Q: The target is a biotin/lipoyl-containing protein from an unclassified Thalassospira, possibly a single domain of it: MNQRGGTYNVNMPNFGNLGTYSVVEIFVQPGQVVAVEQPLLTVEANKTSSEVSAPVQGVVGTIMVSVGDEVYSGACVMTINT

The starting binder is a nanobody of 120 residues: QVQLQESGGGLVQAGGSLRLSCAASGSTSSINLMDWDRQAPGKQRELVATIVDNGFTRYADSVKGRFTISRDNAKNTVYLQMNSLKPEDTAVYYCNAVTLNPDGGLDDYWGQGTQVTVSS

The predicted pose of the binder on its target:
């Protein structure tokens, strides 16, 4: 269940790496409908890939990252409008 | 603009199987995802399974490994295969379709529901 419409920030989870992760692939586009747990993008550090998944159902808003960007845990990577 | 009709419910013994169907009609090309929800008497409606137009599926923890959602695009029909049924699966099962309206919001369409009763 979502917070009554608005904008939900999708933040990089703490996958356990202290440094940055590189964005490898983005699976979604602005305006796309996504379900809870649907994969949004992958990131990589030290040859290990991790997925960032949708925390809520909604419509993808702004994607703040591009393939090749370096991101830290906690950085907002995109928004989902509910 | 989307109409949904569930079928396949009924009475079944614990450990048995049922397959629910949800036939969609109307503006079916605008459907972005479909869900099965269920509601037992006195309980909140809960998500059972989701299928997204790109093939992603998701299941409630209580049904993982026992239920499978699938889609036949040629028939505009979504199925819920329910195996190893338990009395706690007793509920009215509802099909839901989610569409993106032109203004960027989401619309939900619901079927009437189909009763599933699992006897012990």
């Amino acid at each position: 269940m979502n917070q009554r419409g608005g904008t939900y920030n999708v933040n990089m989870p703490n996958f356990g790496n202290l440094g940055t992760y590189s964005v490898v692939e983005i699976f979604v586009q602005p305006g796309q409908v996504v379900a809870v747990e649907q994969p949004l993008l992958t990131v990589e550090a030290n040859k290990t890939s991790s997925e960032v998944s949708a925390p809520v159902q909604g419509v993808v808003g702004t994607i703040m990252v591009s393939v090749g960007d370096e991101v830290y845990s906690g950085a907002c990577v995109m928004t989902i409008n509910t | 603009q989307v109409q949904l009709q569930e079928s396949g419910g009924g009475l079944v013994q614990a450990g048995g199987s049922l397959r629910l169907s949800c036939a969609a009609s109307g503006s079916t090309s605008s459907i972005n995802l479909m869900d099965w929800d269920r509601q037992a008497p006195g309980k909140q409606r809960e998500l059972v399974a989701t299928i997204v137009d790109n093939g992603f599926t998701r299941y409630a923890d209580s049904v993982k490994g026992r239920f499978t959602i699938s889609r036949d695009n040629a028939k505009n029909t979504v199925y819920l295969q329910m195996n190893s049924l338990k009395p706690e699966d007793t509920a009215v099962y509802y099909c839901n379709a989610v569409t993106l309206n032109p203004d960027g919001g989401l619309d939900d369409y619901w079927g009437q529901g189909t009763q599933v009763t699992v006897s012990s």

Where do they meet?

A: The site includes the target's strand residues Val33 and Val59, its loop from Ala35 to Pro39, Gln57 and the N-terminus. At the start, the binder's Asn32 and Leu33 in CDR1 lie against target Val33, Ala35 and Gln57. Its Phe56 and Arg58 in CDR2 cover the loop, while Leu100 and Leu106 in CDR3 rest on the strand valines. Numbering is sequential along each chain and follows no antibody scheme. All structures and effects here come from comparing computed predictions, not from measurement.

Q: Does S30N improve binding, or is it a liability?

A: Neither; it's predicted to be neutral. This CDR1 position makes no lasting contact with the target as serine or asparagine, which may be why the swap matters little. The starting design remains the reference, the best so far, on which the next trial builds.

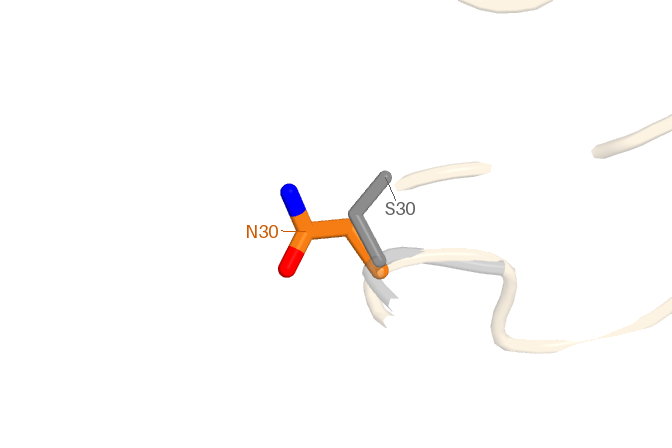
S30N, with no target residue near enough to draw; close-ups show the old side chain in gray, the new one in orange and target residues in blue. Only one of the repeated predictions is pictured each time, with dashes for its possible hydrogen bonds; the text goes by what most predictions agree on, which may be fewer bonds.

Q: Is F56V an upgrade?

A: No, a large predicted downgrade. The binder's Phe56 lies against target Ala35, Glu37, Gln38 and Pro39, and with valine the complex has no reliable predicted arrangement. A short, branched side chain probably cannot cover the loop as the ring does.

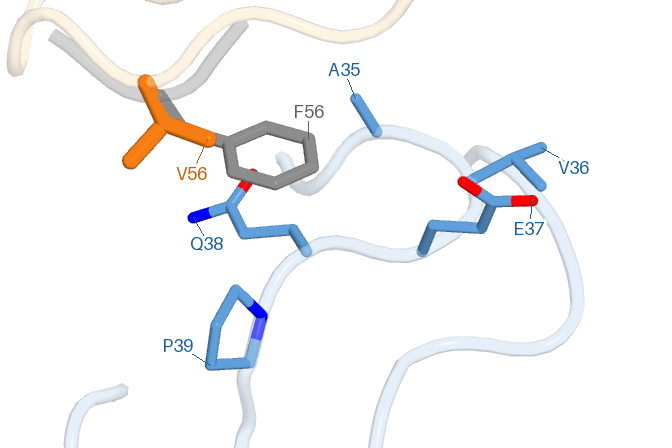
F56V laid onto the reference pose, beside target Ala35 to Pro39.

Q: Would N32S make the binder better?

A: Probably not; it looks unchanged. Asparagine and serine both touch target Val33 from CDR1, so the smaller side chain seems to do the same job here. The reference stays.

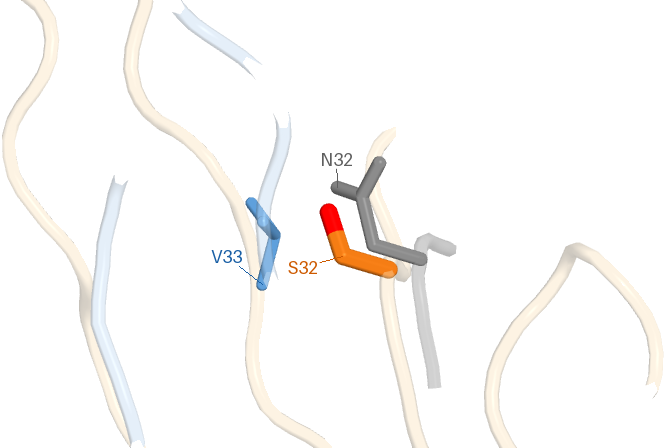
N32S beside target Val33.

Q: Does N54K/L100F improve binding, or is it a liability?

A: It's a serious liability in the prediction. In the reference, binder Asn54 only grazes target Gln38, while binder Leu100 sits against target Val33 and Val59. The variant cannot be placed with confidence. Phenylalanine may crowd those valines, but the trial cannot separate that from the new lysine in CDR2.

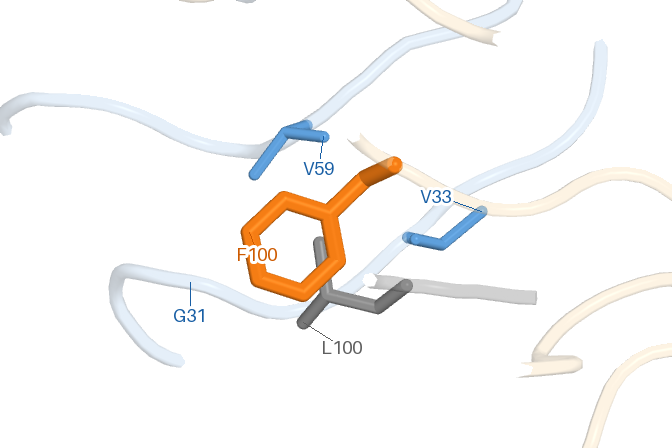
L100F with target Gly31, Val33 and Val59.

Q: Is F56L an upgrade?

A: No, it's modelled as a steep downgrade. Phenylalanine's fit against the target loop gives way to an uncertain pose. Leucine is hydrophobic and larger than valine, so hydrophobicity alone seems insufficient, and the broad, flat ring probably matters.

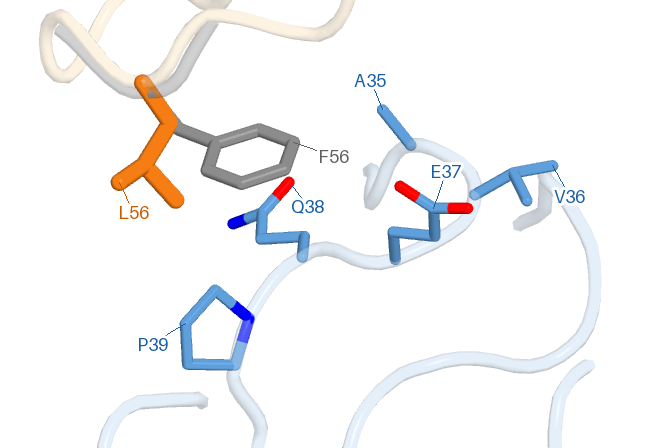
F56L laid onto the reference pose, with target Ala35 to Pro39.

Q: Would L33P make the binder better?

A: Probably not; it looks far worse. Binder Leu33 nestles against target Ala35 and Gln57, and with proline no dependable complex emerges. Proline has less reach, lacks a backbone NH and restricts the backbone, any of which could upset CDR1.

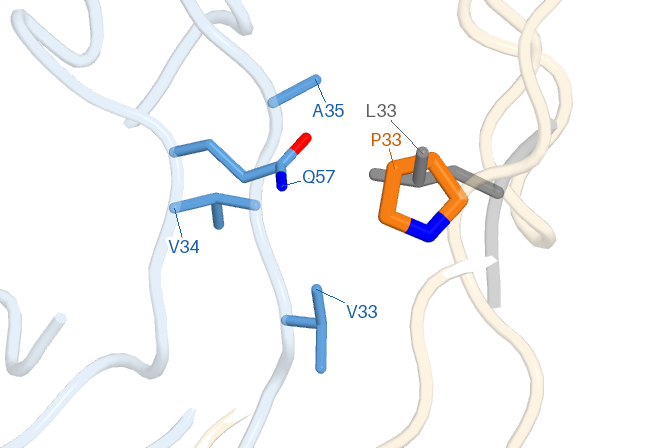
L33P with target Val33, Val34, Ala35 and Gln57.

Q: Does S29F/R58Y improve binding, or is it a liability?

A: It improves predicted binding and becomes the reference. Binder Arg58 lies against target Val36 and Glu37, forming a salt bridge with the latter. Tyrosine gives up the bridge but keeps the packing, and binder Leu33 now also reaches target Val33. Position 29 in CDR1 has no steady contact before or after. A ring suiting the loop surface is a plausible explanation, but neither replacement can be credited alone.

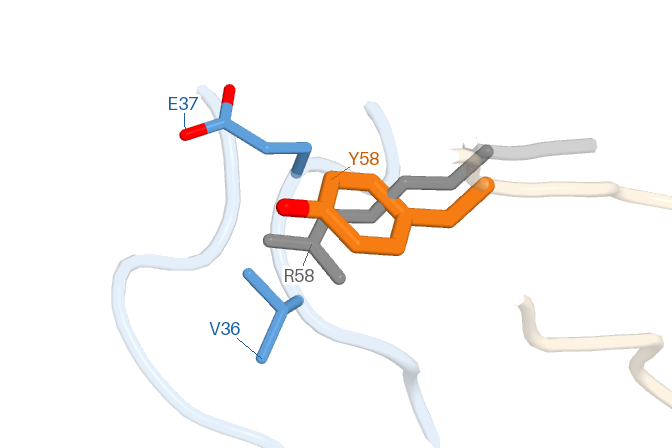
R58Y beside target Val36 and Glu37.

Q: Is N32S an upgrade on this new reference?

A: Yes, a predicted upgrade, and it is carried forward. Serine touches target Val33 as asparagine does, while binder Leu100 loses contact with target Val59 and binder Leu106 with target Val33. Those changes don't explain the gain. Since the same replacement is neutral in the starting design, its effect appears to depend on the rest of the sequence.

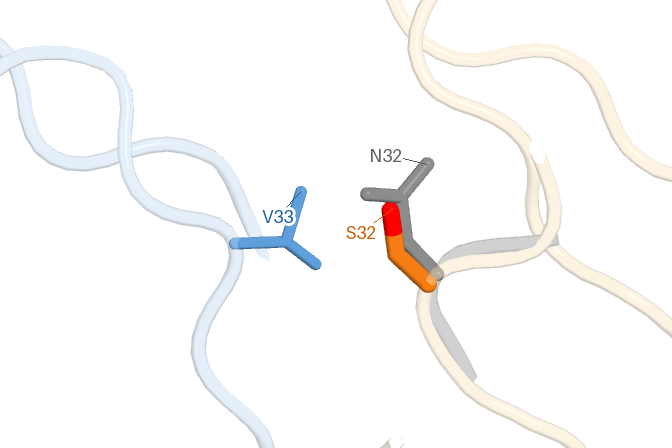
N32S next to target Val33.

Q: Would L33I make the binder better?

A: Probably not; it looks much worse. Isoleucine keeps leucine's contacts with target Val33, Ala35 and Gln57, but the surroundings shift. Binder Val98 gains target Gln57 and binder Leu106 regains target Val33, while binder Arg45, Phe56 and Tyr58 lose target Met1, Ala35 and Val36, respectively. Branching next to the backbone may alter how the whole nanobody sits.

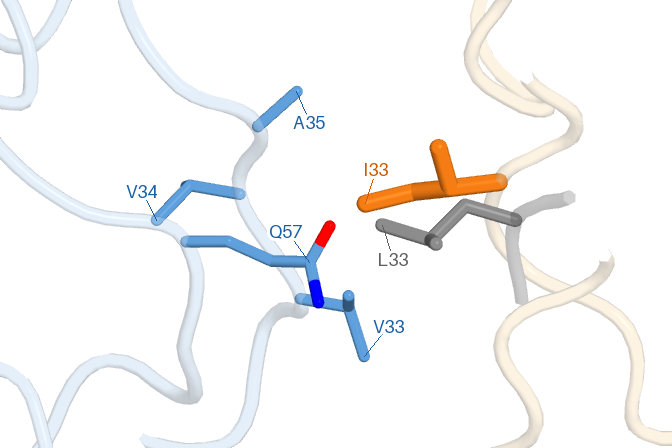
L33I with target Val33, Val34, Ala35 and Gln57.

Q: Does S32W improve binding, or is it a liability?

A: It's predicted to be a major liability. Binder Ser32 sits against target Val33, and tryptophan leaves the docking unresolved. With both serine and asparagine accommodated, the likely problem is bulk.

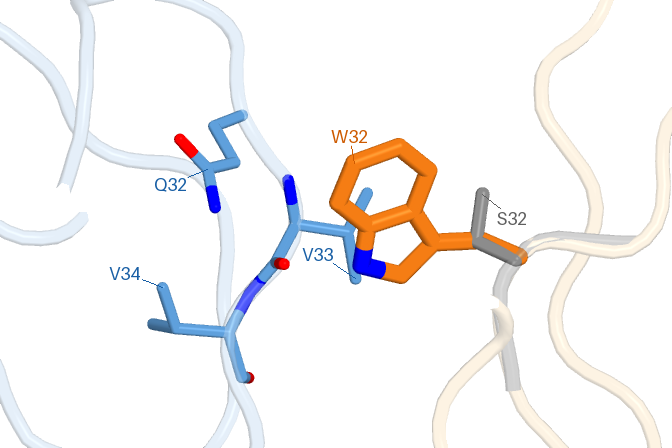
S32W laid onto the reference pose, with target Gln32, Val33 and Val34.

Q: Is Y58N an upgrade?

A: No, a large computed downgrade. Asparagine still touches target Glu37, but trades tyrosine's packing against target Val36 for a hydrogen bond to that residue's backbone. Binder Leu33 loses target Val33, which binder Leu106 picks up, and binder Arg45 loses target Met1. The hydrogen bond apparently cannot make up for the ring.

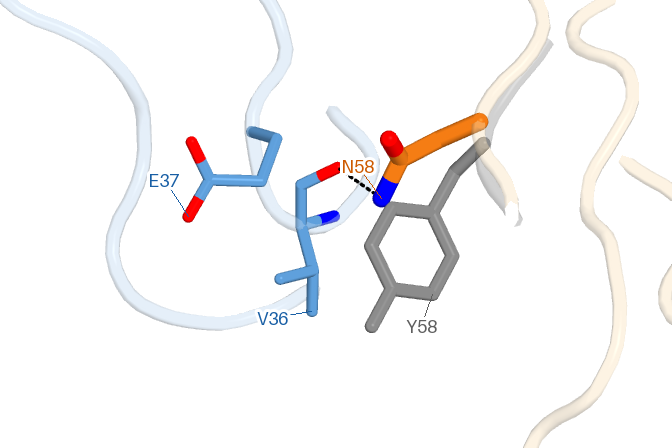
Y58N beside target Val36 and Glu37.

Q: Would F56R make the binder better?

A: Probably not; it looks worse. Arginine holds none of phenylalanine's contacts steadily, despite the opposite charge of target Glu37. Binder Tyr58 leaves target Val36 for Ala35 and Gln38, perhaps filling the vacated space. Binder Asp35 gains a hydrogen bond to target Gln57, but binder Leu33 loses target Val33.

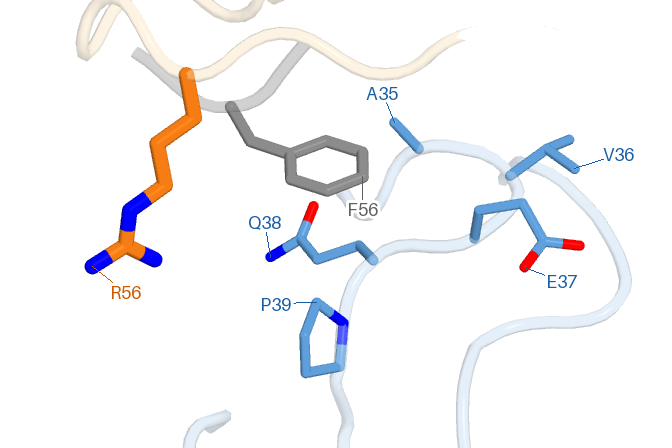
F56R with target Ala35 to Pro39.

Q: Does Y58L improve binding, or is it a liability?

A: It's expected to be a severe liability. Where tyrosine rests on target Val36 and Glu37, leucine yields no trustworthy pose. It may lack the reach that tyrosine and the original arginine share.

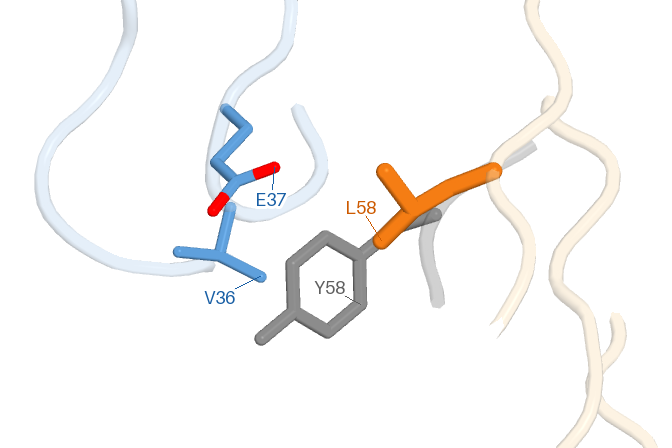
Y58L beside target Val36 and Glu37.

Q: Is Y58W/D108Y an upgrade?

A: No, the prediction is a large downgrade. Tryptophan touches and hydrogen-bonds to target Glu37 but loses target Val36. In CDR3, replacing Asp108 removes a salt bridge with target Arg4, leaving a tyrosine that only brushes target Gln57. Binder Arg45 also loses target Met1. Either replacement, or both, could be responsible.

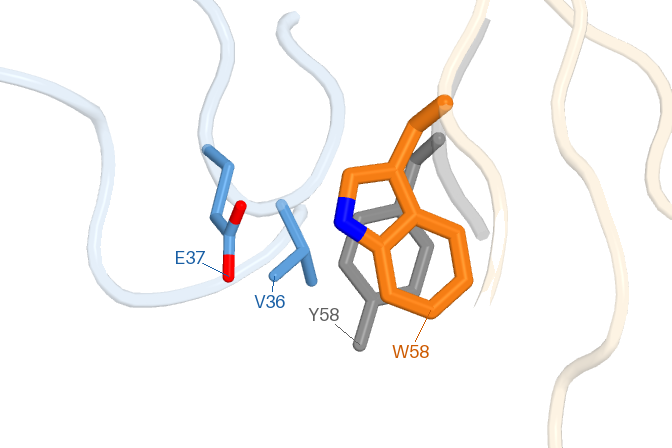
Y58W beside target Val36 and Glu37.

Q: Would Y58T make the binder better?

A: Probably not; it looks far worse. Threonine hydrogen-bonds to target Glu37, but tyrosine's packing against target Val36 and Glu37 disappears, as does the contact of binder Arg45 with target Met1. As with asparagine, a short polar group seems a poor exchange for covering the loop.

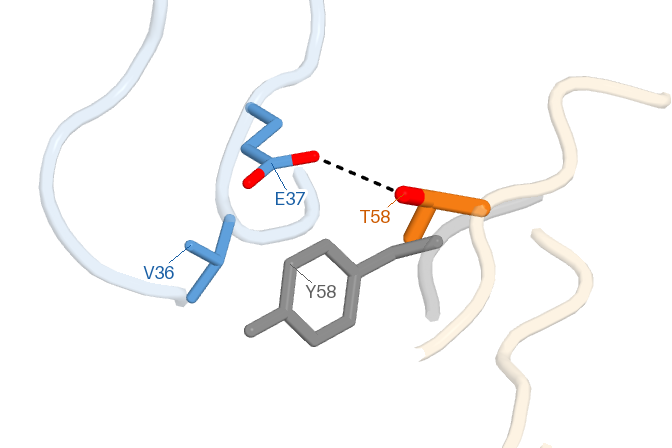
Y58T beside target Val36 and Glu37.

Q: Does P102E improve binding, or is it a liability?

A: It improves modelled binding, making this the new reference. Neither proline nor glutamate at this CDR3 position steadily touches the target. However, binder Leu106 gains contacts with target Arg4 and Val33, and binder Asp35 gains a hydrogen bond to target Gln57. Removing proline's constraint may let CDR3 settle better, though the added charge could also contribute.

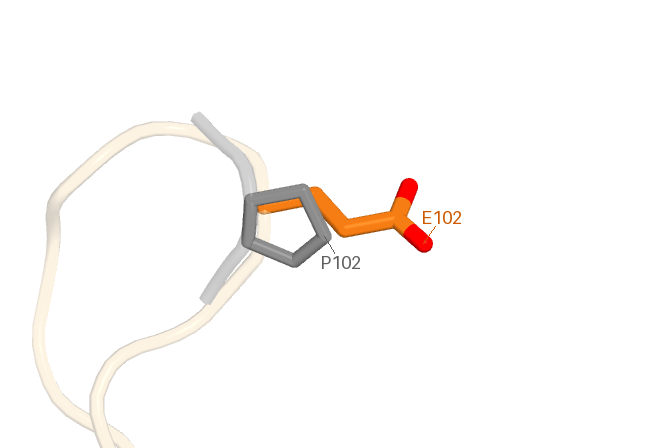
P102E, with no target residue near enough to draw.

Q: Is L33Y an upgrade?

A: No, a sharp predicted downgrade. Leucine fits among target Val33, Ala35 and Gln57, whereas tyrosine gives no convincing complex. Its ring is probably too large. Together with proline and isoleucine, this suggests a space particular about shape.

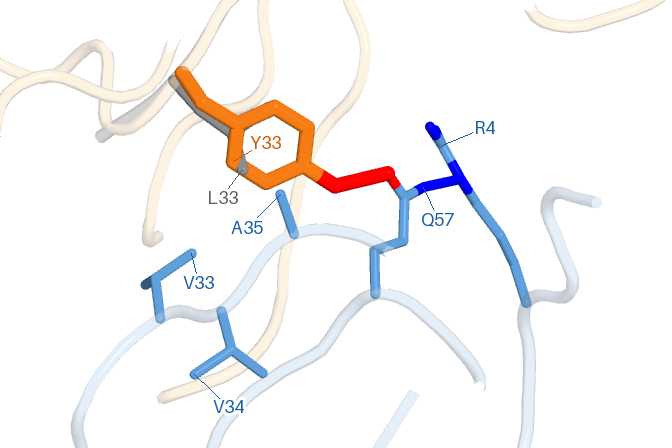
L33Y with target Arg4, Val33, Val34, Ala35 and Gln57.

Q: Would D53N make the binder better?

A: Probably, yes, and it joins the reference. Neither residue at this CDR2 position has a lasting target contact, so the contacts offer no explanation. Removing a negative charge might ease repulsion from target Glu37, but that is conjecture.

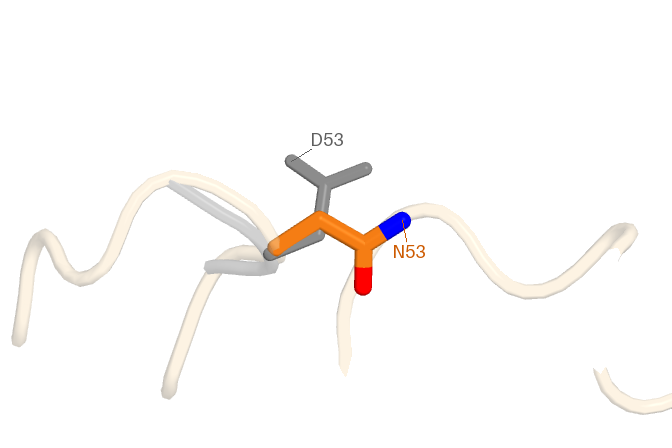
D53N, with no target residue near enough to draw.

Q: Does G104E improve binding, or is it a liability?

A: It's a predicted liability, so the reference keeps glycine. Both residues merely skim target Val59, which leaves the loss unexplained. CDR3 may need a backbone conformation that glycine adopts more easily.

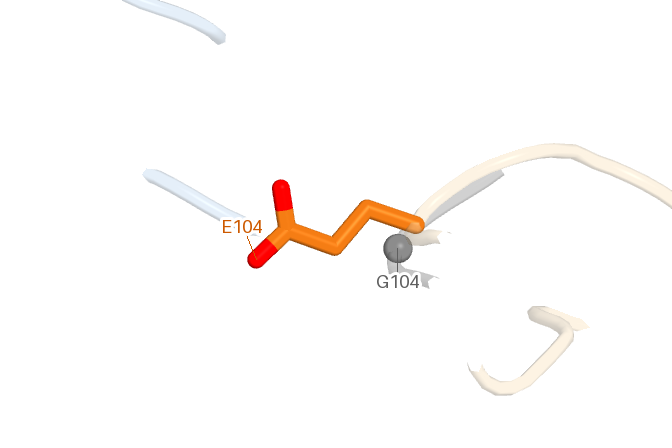
G104E, with no target residue near enough to draw.

Q: Which design comes out best overall?

A: The one carrying S29F/N32S/D53N/R58Y/P102E, which is predicted to be far better than the start and has a confidently modelled interface: QVQLQESGGGLVQAGGSLRLSCAASGSTFSISLMDWDRQAPGKQRELVATIVNNGFTYYADSVKGRFTISRDNAKNTVYLQMNSLKPEDTAVYYCNAVTLNEDGGLDDYWGQGTQVTVSS

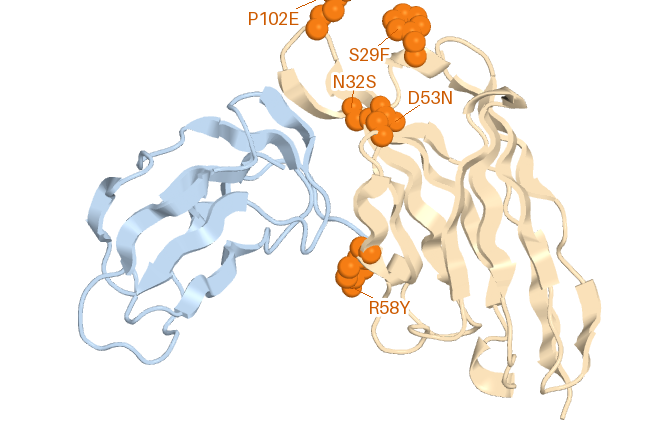
The final complex, with the target in pale blue, the binder in pale orange and side chains that differ from the start as orange spheres.

Q: What does this target want from a binder?

A: The predictions favor broad, well-fitted packing. On the binder, that means Phe56 across target Ala35, Glu37, Gln38 and Pro39, Tyr58 along target Val36 and Glu37, and Leu33 among target Val33, Ala35 and Gln57. A small residue such as Ser32 suits the spot beside target Val33, while binder Leu100 and Leu106 provide aliphatic cover for target Val33 and Val59.

Around that core, binder Asp108 forms a salt bridge with target Arg4, and binder Asp35 hydrogen-bonds to target Asn2 and Gln57. Binder Thr50 meets target Ala35, and framework Arg45 meets target Met1, although no trial isolates these peripheral contacts. The predictions also favor binder Asn53 and Glu102, which seem to act indirectly.

They disfavor trading the binder's ring at 56 for an aliphatic or positively charged side chain, shortening 58 even for a hydrogen bond, reshaping Leu33, adding great bulk at 32 and putting glutamate at 104. Aromatics at 100 and 108 also deserve caution, though each fares badly only in a trial that includes another replacement.